Charged and nonpolar chemistry sit side by side at this site on a putative 2'-deoxynucleoside 5'-phosphate N-hydrolase 1 from the Patescibacteria group. A binder, here a nanobody, must cover a greasy loop while accommodating the lysines, arginines and glutamates around it.

Target sequence: MNKDIKIYFAGSIRGAEADRKNYLRIIKELKKRYIVLTEHVGNEKMLHKEKKLTDKEIESRDMRWLKEADFVVAEITSPSHGVGIELNESKHQKKPILCIHKNNDKKISAMISGCDDFFVASYTNIDDAISHVESFVKKNQ

Starting nanobody: QVQLVETGGGLVQPGGSLRLSCTASGFTLSDYITTWYRQAPGKQRELVAVIYPEDDDTNYTDSVRGRFTISRDNTKNMVYLQMNSLKPEDTAVYYCNVPGIGSWGQGTQVTVSS

Modelled complex:
């Protein structure tokens, strides 16, 4: 375990099922190396528990996690208002930010690809995604 | 009021065992990640073990893997660290911490000495 590193993983909670399955796989692999603050992303069982929380409670929790994070990893294949807000907040907090997306024909927003604070990488499989995260963590420690 | 209290520390001989407890009040531990850290004299605080809400998934730093076990008792709102086969290098103040709550306990001293 790469022990003192806390990752805030952001993904589209309301996105396609295939995206959520990728989040779960990525998070499972990251937990072998890092503390993943947002382990619930893409997990329907954990999202069901969130319905007991108010919107204010969810926002406050996520902002506290973001403040404690050493790194932000955003999966940006599917557009998400929440991910966009998290990315912008992460930028203002001066966090190291890696954005990953599936290697497909779809264009990434210019607001992301054009921002110097966001490092963007594509992946074709889970191992690619994990390699990008490990390289990014090593470079920005 | 949010509070974490560590107990169970003490003096033990090498090869001995101790069980540390982290008791939470003001929030439900099973909804959060709970971590154990330790700090030896003159060293930086280091992560020891983590337990996740989902399926009580756990991980450990390599120096304690196979010797220490983190666990949770939801009915008592407690997290434990079972420490077996203790070595002098395990001597430290042990702390529990819950990311996202921003709370630390006061720590409990573990001393492994002949």
């Amino acid at each position: 375990m790469n022990k003192d590193i806390k990752i805030y993983f952001a993904g589209s909670i309301r996105g396609a099922e295939a995206d959520r399955k990728n989040y779960l796989r990525i998070i499972k692999e990251l937990k072998k190396r890092y503390i993943v603050l947002t382990e619930h992303v893409g997990n329907e069982k954990m999202l069901h528990k969130e319905k007991k929380l108010t919107d204010k409670e969810i926002e406050s929790r996520d902002m506290r996690w973001l403040k404690e994070a050493d790194f932000v990893v955003a999966e940006i294949t599917s557009p998400s208002h929440g991910v966009g807000i998290e990315l912008n907040e992460s930028k203002h907090q001066k966090k190291p930010i890696l954005c990953i997306h599936k290697n497909n024909d779809k264009k990434i927003s210019a607001m992301i690809s054009g921002c110097d604070d966001f490092f963007v990488a594509s992946y074709t499989n889970i191992d690619d995604a994990i390699s990008h995260v490990e390289s990014f963590v090593k470079k920005n420690q | 009021q949010v509070q974490l209290v560590e107990t169970g520390g003490g003096l033990v001989q090498p090869g001995g065992s101790l069980r540390l407890s982290c008791t939470a009040s003001g929030f439900t531990l099973s909804d959060y990640i709970t971590t154990w850290y330790r700090q030896a004299p003159g060293k930086q605080r280091e992560l020891v073990a983590v337990i996740y809400p989902e399926d009580d998934d756990t991980n450990y730093t390599d120096s304690v893997r196979g010797r220490f076990t983190i666990s949770r008792d939801n009915t008592k709102n407690m997290v434990y660290l079972q420490m077996n086969s203790l070595k002098p290098e395990d001597t430290a103040v042990y702390y529990c911490n819950v990311p996202g709550i921003g709370s630390w306990g006061q720590g409990t001293q573990v001393t492994v000495s002949s």

Residues are numbered sequentially along each chain, not by an antibody scheme. Every structure and outcome here is computed, not measured. Each variant is compared with the baseline, the best design up to that point.

## Variant 1: I101K

Does I101K damage the interface?

Result: Yes, predicted binding suffers greatly. I101, in the binder's CDR3, only grazes target E68. Lysine might seem a natural partner for that acid, but the model cannot place the variant reliably. So faint a contact does not explain the loss.

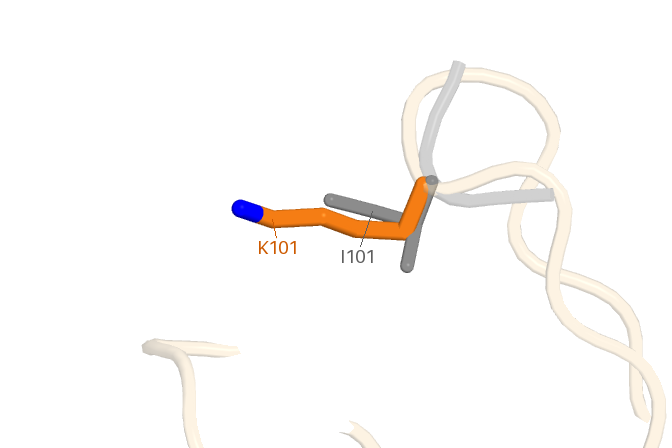
I101K laid onto the earlier pose, with the old side chain gray, the new one orange and no target residue (blue in other close-ups) near enough to draw. These views use one predicted model apiece and draw its polar contacts as dashes; the description keeps to bonds found in a majority of the models.

## Variant 2: Y52K

Is the Y52K version a better binder than the baseline?

Result: No, it is predicted to be far poorer. Y52, in CDR2, rests against target K31 and E39 and hydrogen-bonds to the backbone of target Y34 and V36. With lysine, no dependable pose emerges, probably because a flexible cation cannot replace a rigid ring carrying a hydroxyl.

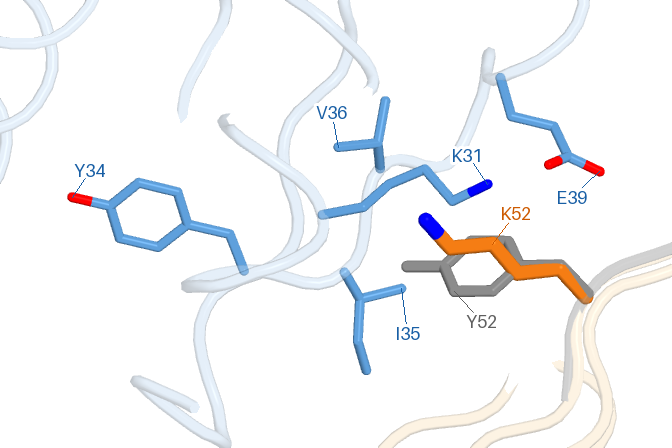
Y52K laid onto the earlier pose, with target K31, Y34, I35, V36 and E39.

## Variant 3: G102R

Would you regret ordering G102R?

Result: No, it improves predicted binding and becomes the baseline. G102, in CDR3, hardly reaches target E68. Arginine lies near target K67, a like charge that would ordinarily repel it, so the contacts leave the gain unexplained.

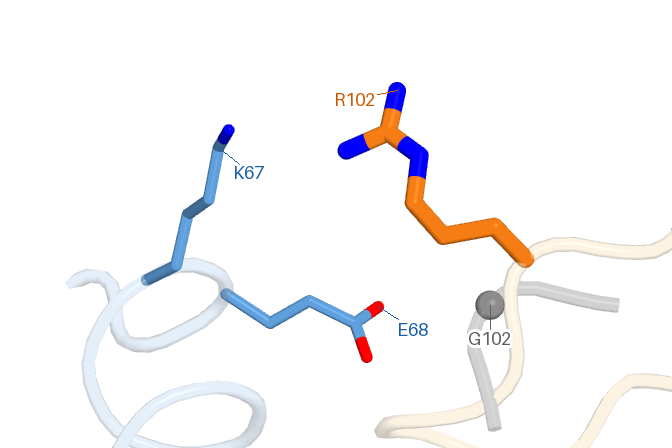
G102R with target K67 and E68.

## Variant 4: I101L

How does I101L compare with the baseline?

Result: It underperforms in the model. Isoleucine's faint touch on target E68 gives way to no lasting contact. Since lysine also fares poorly here, isoleucine's branched shape may support CDR3 itself.

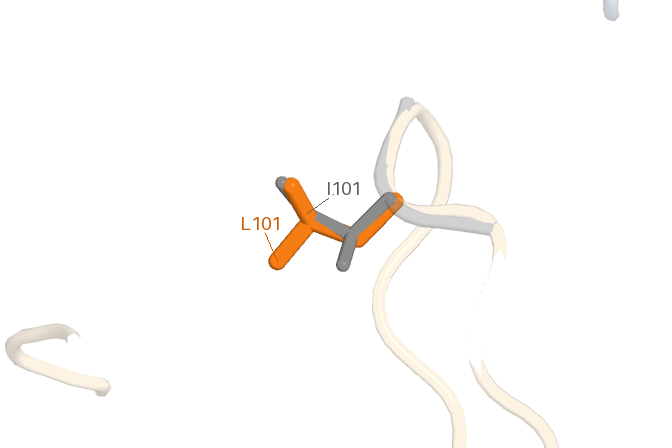
I101L, with no target residue near enough to draw.

## Variant 5: G100W

Does G100W leave the target bound more firmly?

Result: No, much less firmly, by prediction. The backbone of G100, in CDR3, hydrogen-bonds to R64 and E68 on a target helix. With tryptophan the binder adopts another pose, its new ring lying against target L53 and E57. The original position probably lacks room for that bulk.

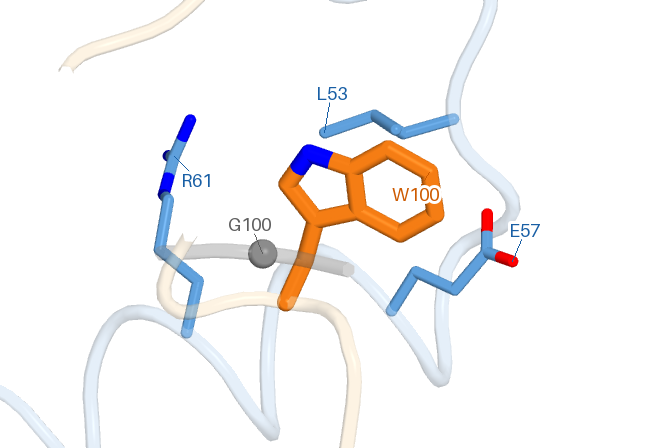
G100W with the old binder laid onto the new pose, showing target L53, E57 and R61.

## Variant 6: E54N

Does E54N harm the interface?

Result: No, it likely benefits binding and joins G102R in the baseline. In CDR2, both E54 and N54 hydrogen-bond to target N43, bond through their backbone to target E39 and lean on target M46. The neutral amide removes a negative charge beside E39, which plausibly explains the gain, although binder D57 now sits near that acid.

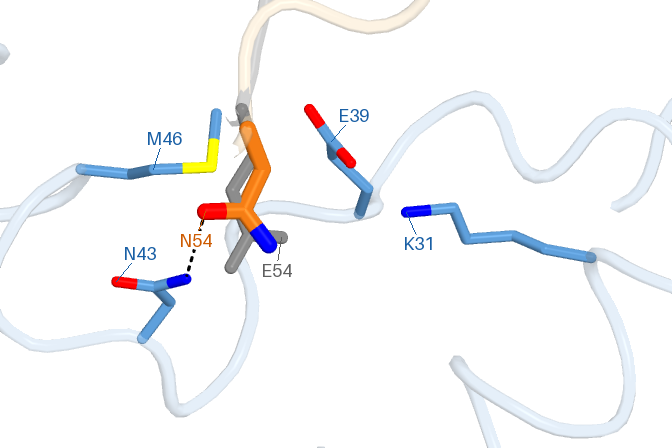
E54N with target K31, E39, N43 and M46.

## Variant 7: N59D

Does N59D make a better binder than the baseline?

Result: No, a far poorer one in the model. N59, in CDR2, touches target M1 and hydrogen-bonds to the backbone of target K31 and K32. Aspartate keeps only the M1 contact, and binder Y52 loses its bond to target Y34. The likely cause is that a carboxylate cannot donate hydrogen bonds to backbone carbonyls.

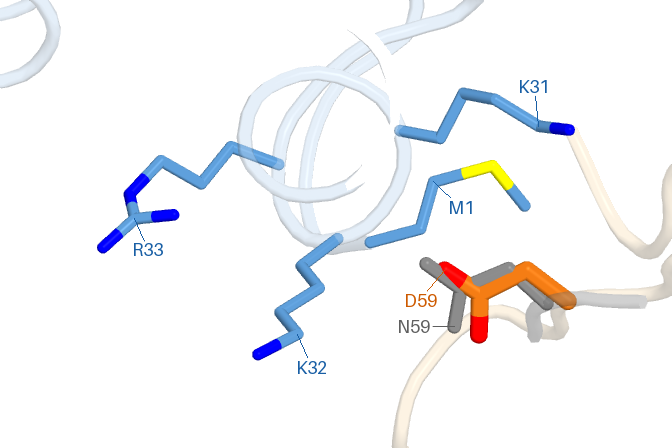
N59D with target M1, K31, K32 and R33.

## Variant 8: Y52K

Would you regret ordering Y52K on the updated baseline?

Result: Probably, as predicted binding gets far worse. Tyrosine still lies against target K31 and E39 and bonds to the backbone of Y34 and V36, while lysine again yields no reliable pose. G102R and E54N do not compensate.

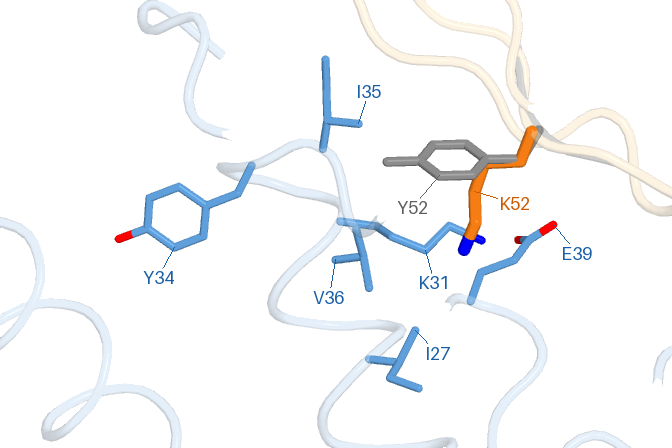
Y52K laid onto the earlier pose, with target I27, K31, Y34, I35, V36 and E39.

## Variant 9: G100N

How does G100N measure up against the baseline?

Result: It is predicted to underperform by a wide margin. Asparagine presses against target R64 and W65, but glycine's backbone bonds to R64 and E68 disappear. Binder P99 loses its backbone bond to W65, and binder D57 its packing against target K31. A new salt bridge from binder R102 to E68 and contact between P99 and target K6 do not offset this. Even a modest side chain seems to disrupt the close approach.

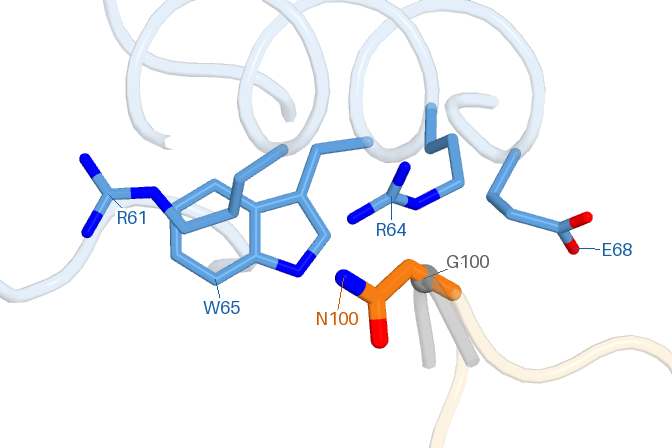
G100N with target R61, R64, W65 and E68.

## Variant 10: N59V

Is the target held more firmly with N59V?

Result: No, the modelled hold is much weaker. Valine still touches target M1, and binder V50 gains contact with target I35, but the bonds to the K31 and K32 backbone vanish. As with aspartate, the missing donor is the probable cause.

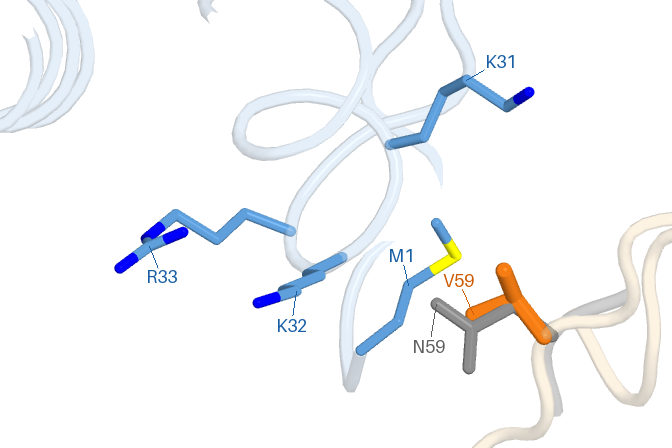
N59V with target M1, K31, K32 and R33.

## Variant 11: T35V

Does T35V weaken the interface?

Result: No, it likely strengthens binding and is carried forward. Binder T35, in CDR1, only brushes target I35, whereas valine settles against it as binder L47 loses that contact. Swapping a hydroxyl for a methyl keeps the shape and presumably suits this nonpolar neighbor.

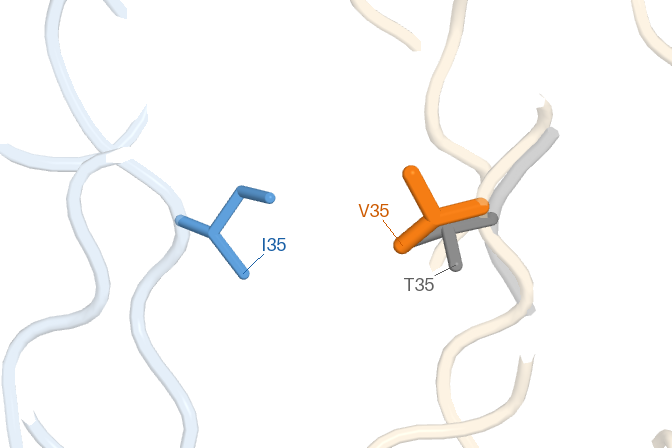
T35V with target I35.

## Variant 12: Y52F

Is the Y52F version a better binder than the baseline?

Result: No, it is expected to be poorer. Phenylalanine keeps the ring against target K31 and E39 but loses the bonds to the Y34 and V36 backbone. The drop is smaller than with lysine, suggesting that both ring and hydroxyl contribute.

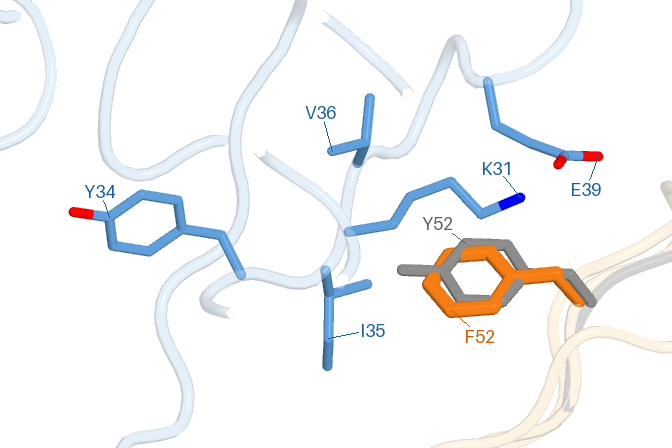
Y52F with target K31, Y34, I35, V36 and E39.

## Variant 13: P53I

Would you regret ordering P53I?

Result: Not really, since predicted binding is about the same, and the baseline stays. P53, in CDR2, skims target E39 and M46. Isoleucine contacts M46 and, having the backbone NH that proline lacks, hydrogen-bonds to E39. Lost rigidity may cancel those additions.

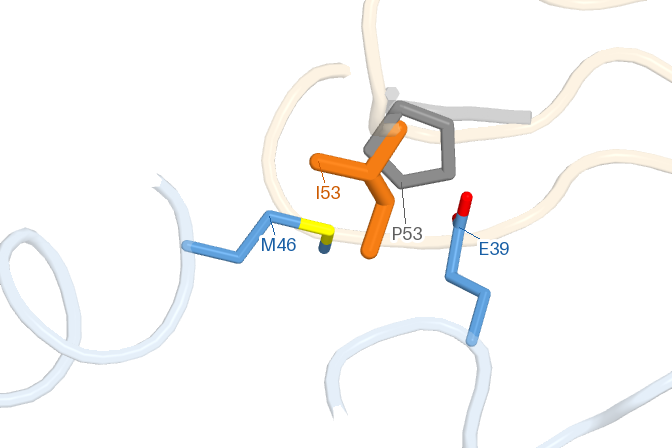
P53I with target E39 and M46.

## Variant 14: N59P

How does N59P fare against the baseline?

Result: It underperforms in the model. Proline keeps touching target M1 but gives up the bonds to K31 and K32. Binder Y52 also loses its bond to target Y34, and binder L47 its contact with target D4. A new backbone bond between binder Y60 and M1, plus binder V50 meeting target I35, may soften the loss relative to aspartate and valine.

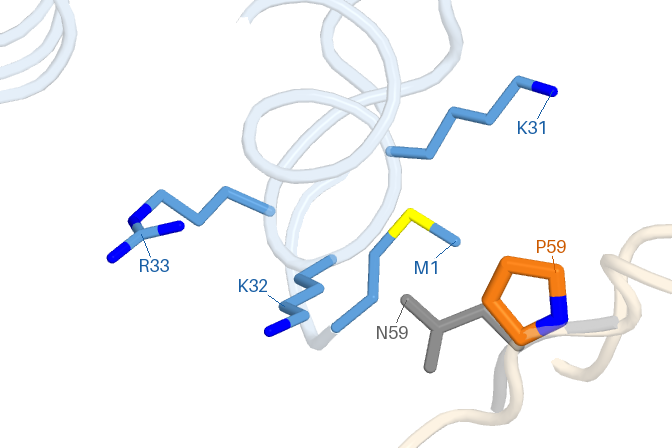
N59P with target M1, K31, K32 and R33.

## Variant 15: I33L

Does I33L leave the target bound more firmly?

Result: No, about as firmly in the prediction, so the baseline stays. Binder I33, in CDR1, rests on target L37, while leucine rests on target I35 instead. This appears to be an even trade between nonpolar contacts.

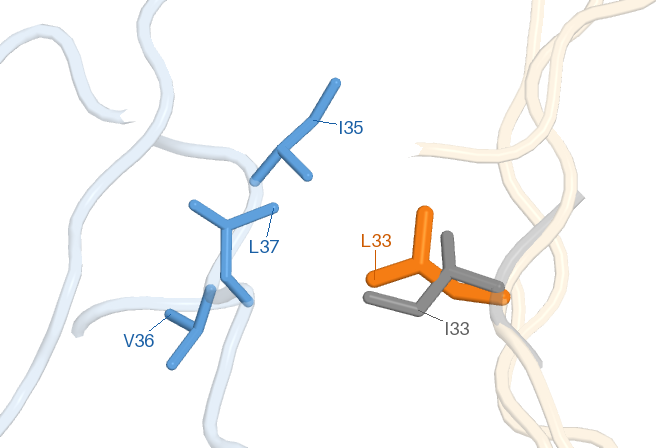
I33L with target I35, V36 and L37.

## What this target wants

The best design combines T35V, E54N and G102R. It is predicted to bind far better than the starting nanobody, with a confidently modelled interface.

Final sequence: QVQLVETGGGLVQPGGSLRLSCTASGFTLSDYITVWYRQAPGKQRELVAVIYPNDDDTNYTDSVRGRFTISRDNTKNMVYLQMNSLKPEDTAVYYCNVPGIRSWGQGTQVTVSS

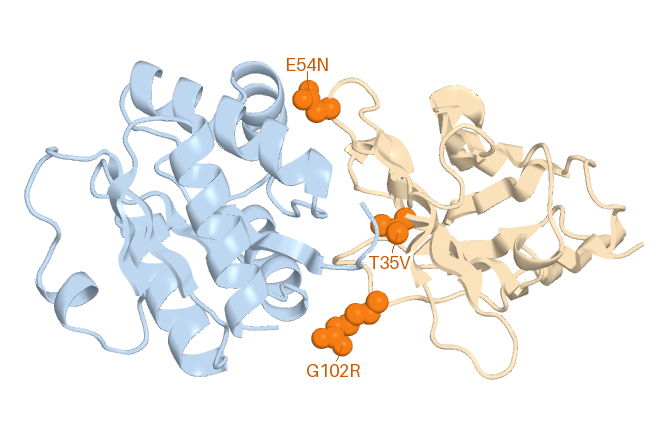
The final complex, with the target pale blue, the binder pale orange and the mutated side chains as orange spheres.

The predictions favor a binder that hydrogen-bonds to the target's exposed backbone, using tyrosine at binder position 52 and asparagine at 59. They also favor glycine at 100, whose own backbone reaches target R64 and E68.

Over target I35 and L37, they favor aliphatic side chains: valine at binder position 35 and isoleucine or leucine at 33. Beside target E39, a neutral amide at 54 beats an acid, while 53 accepts proline or isoleucine. Isoleucine at 101 and arginine at 102 are preferred, for reasons the contacts leave unclear.

The changes to avoid, by these predictions, are adding a side chain at 100, removing the donor at 59, stripping the ring or hydroxyl from 52, and putting lysine or leucine at 101.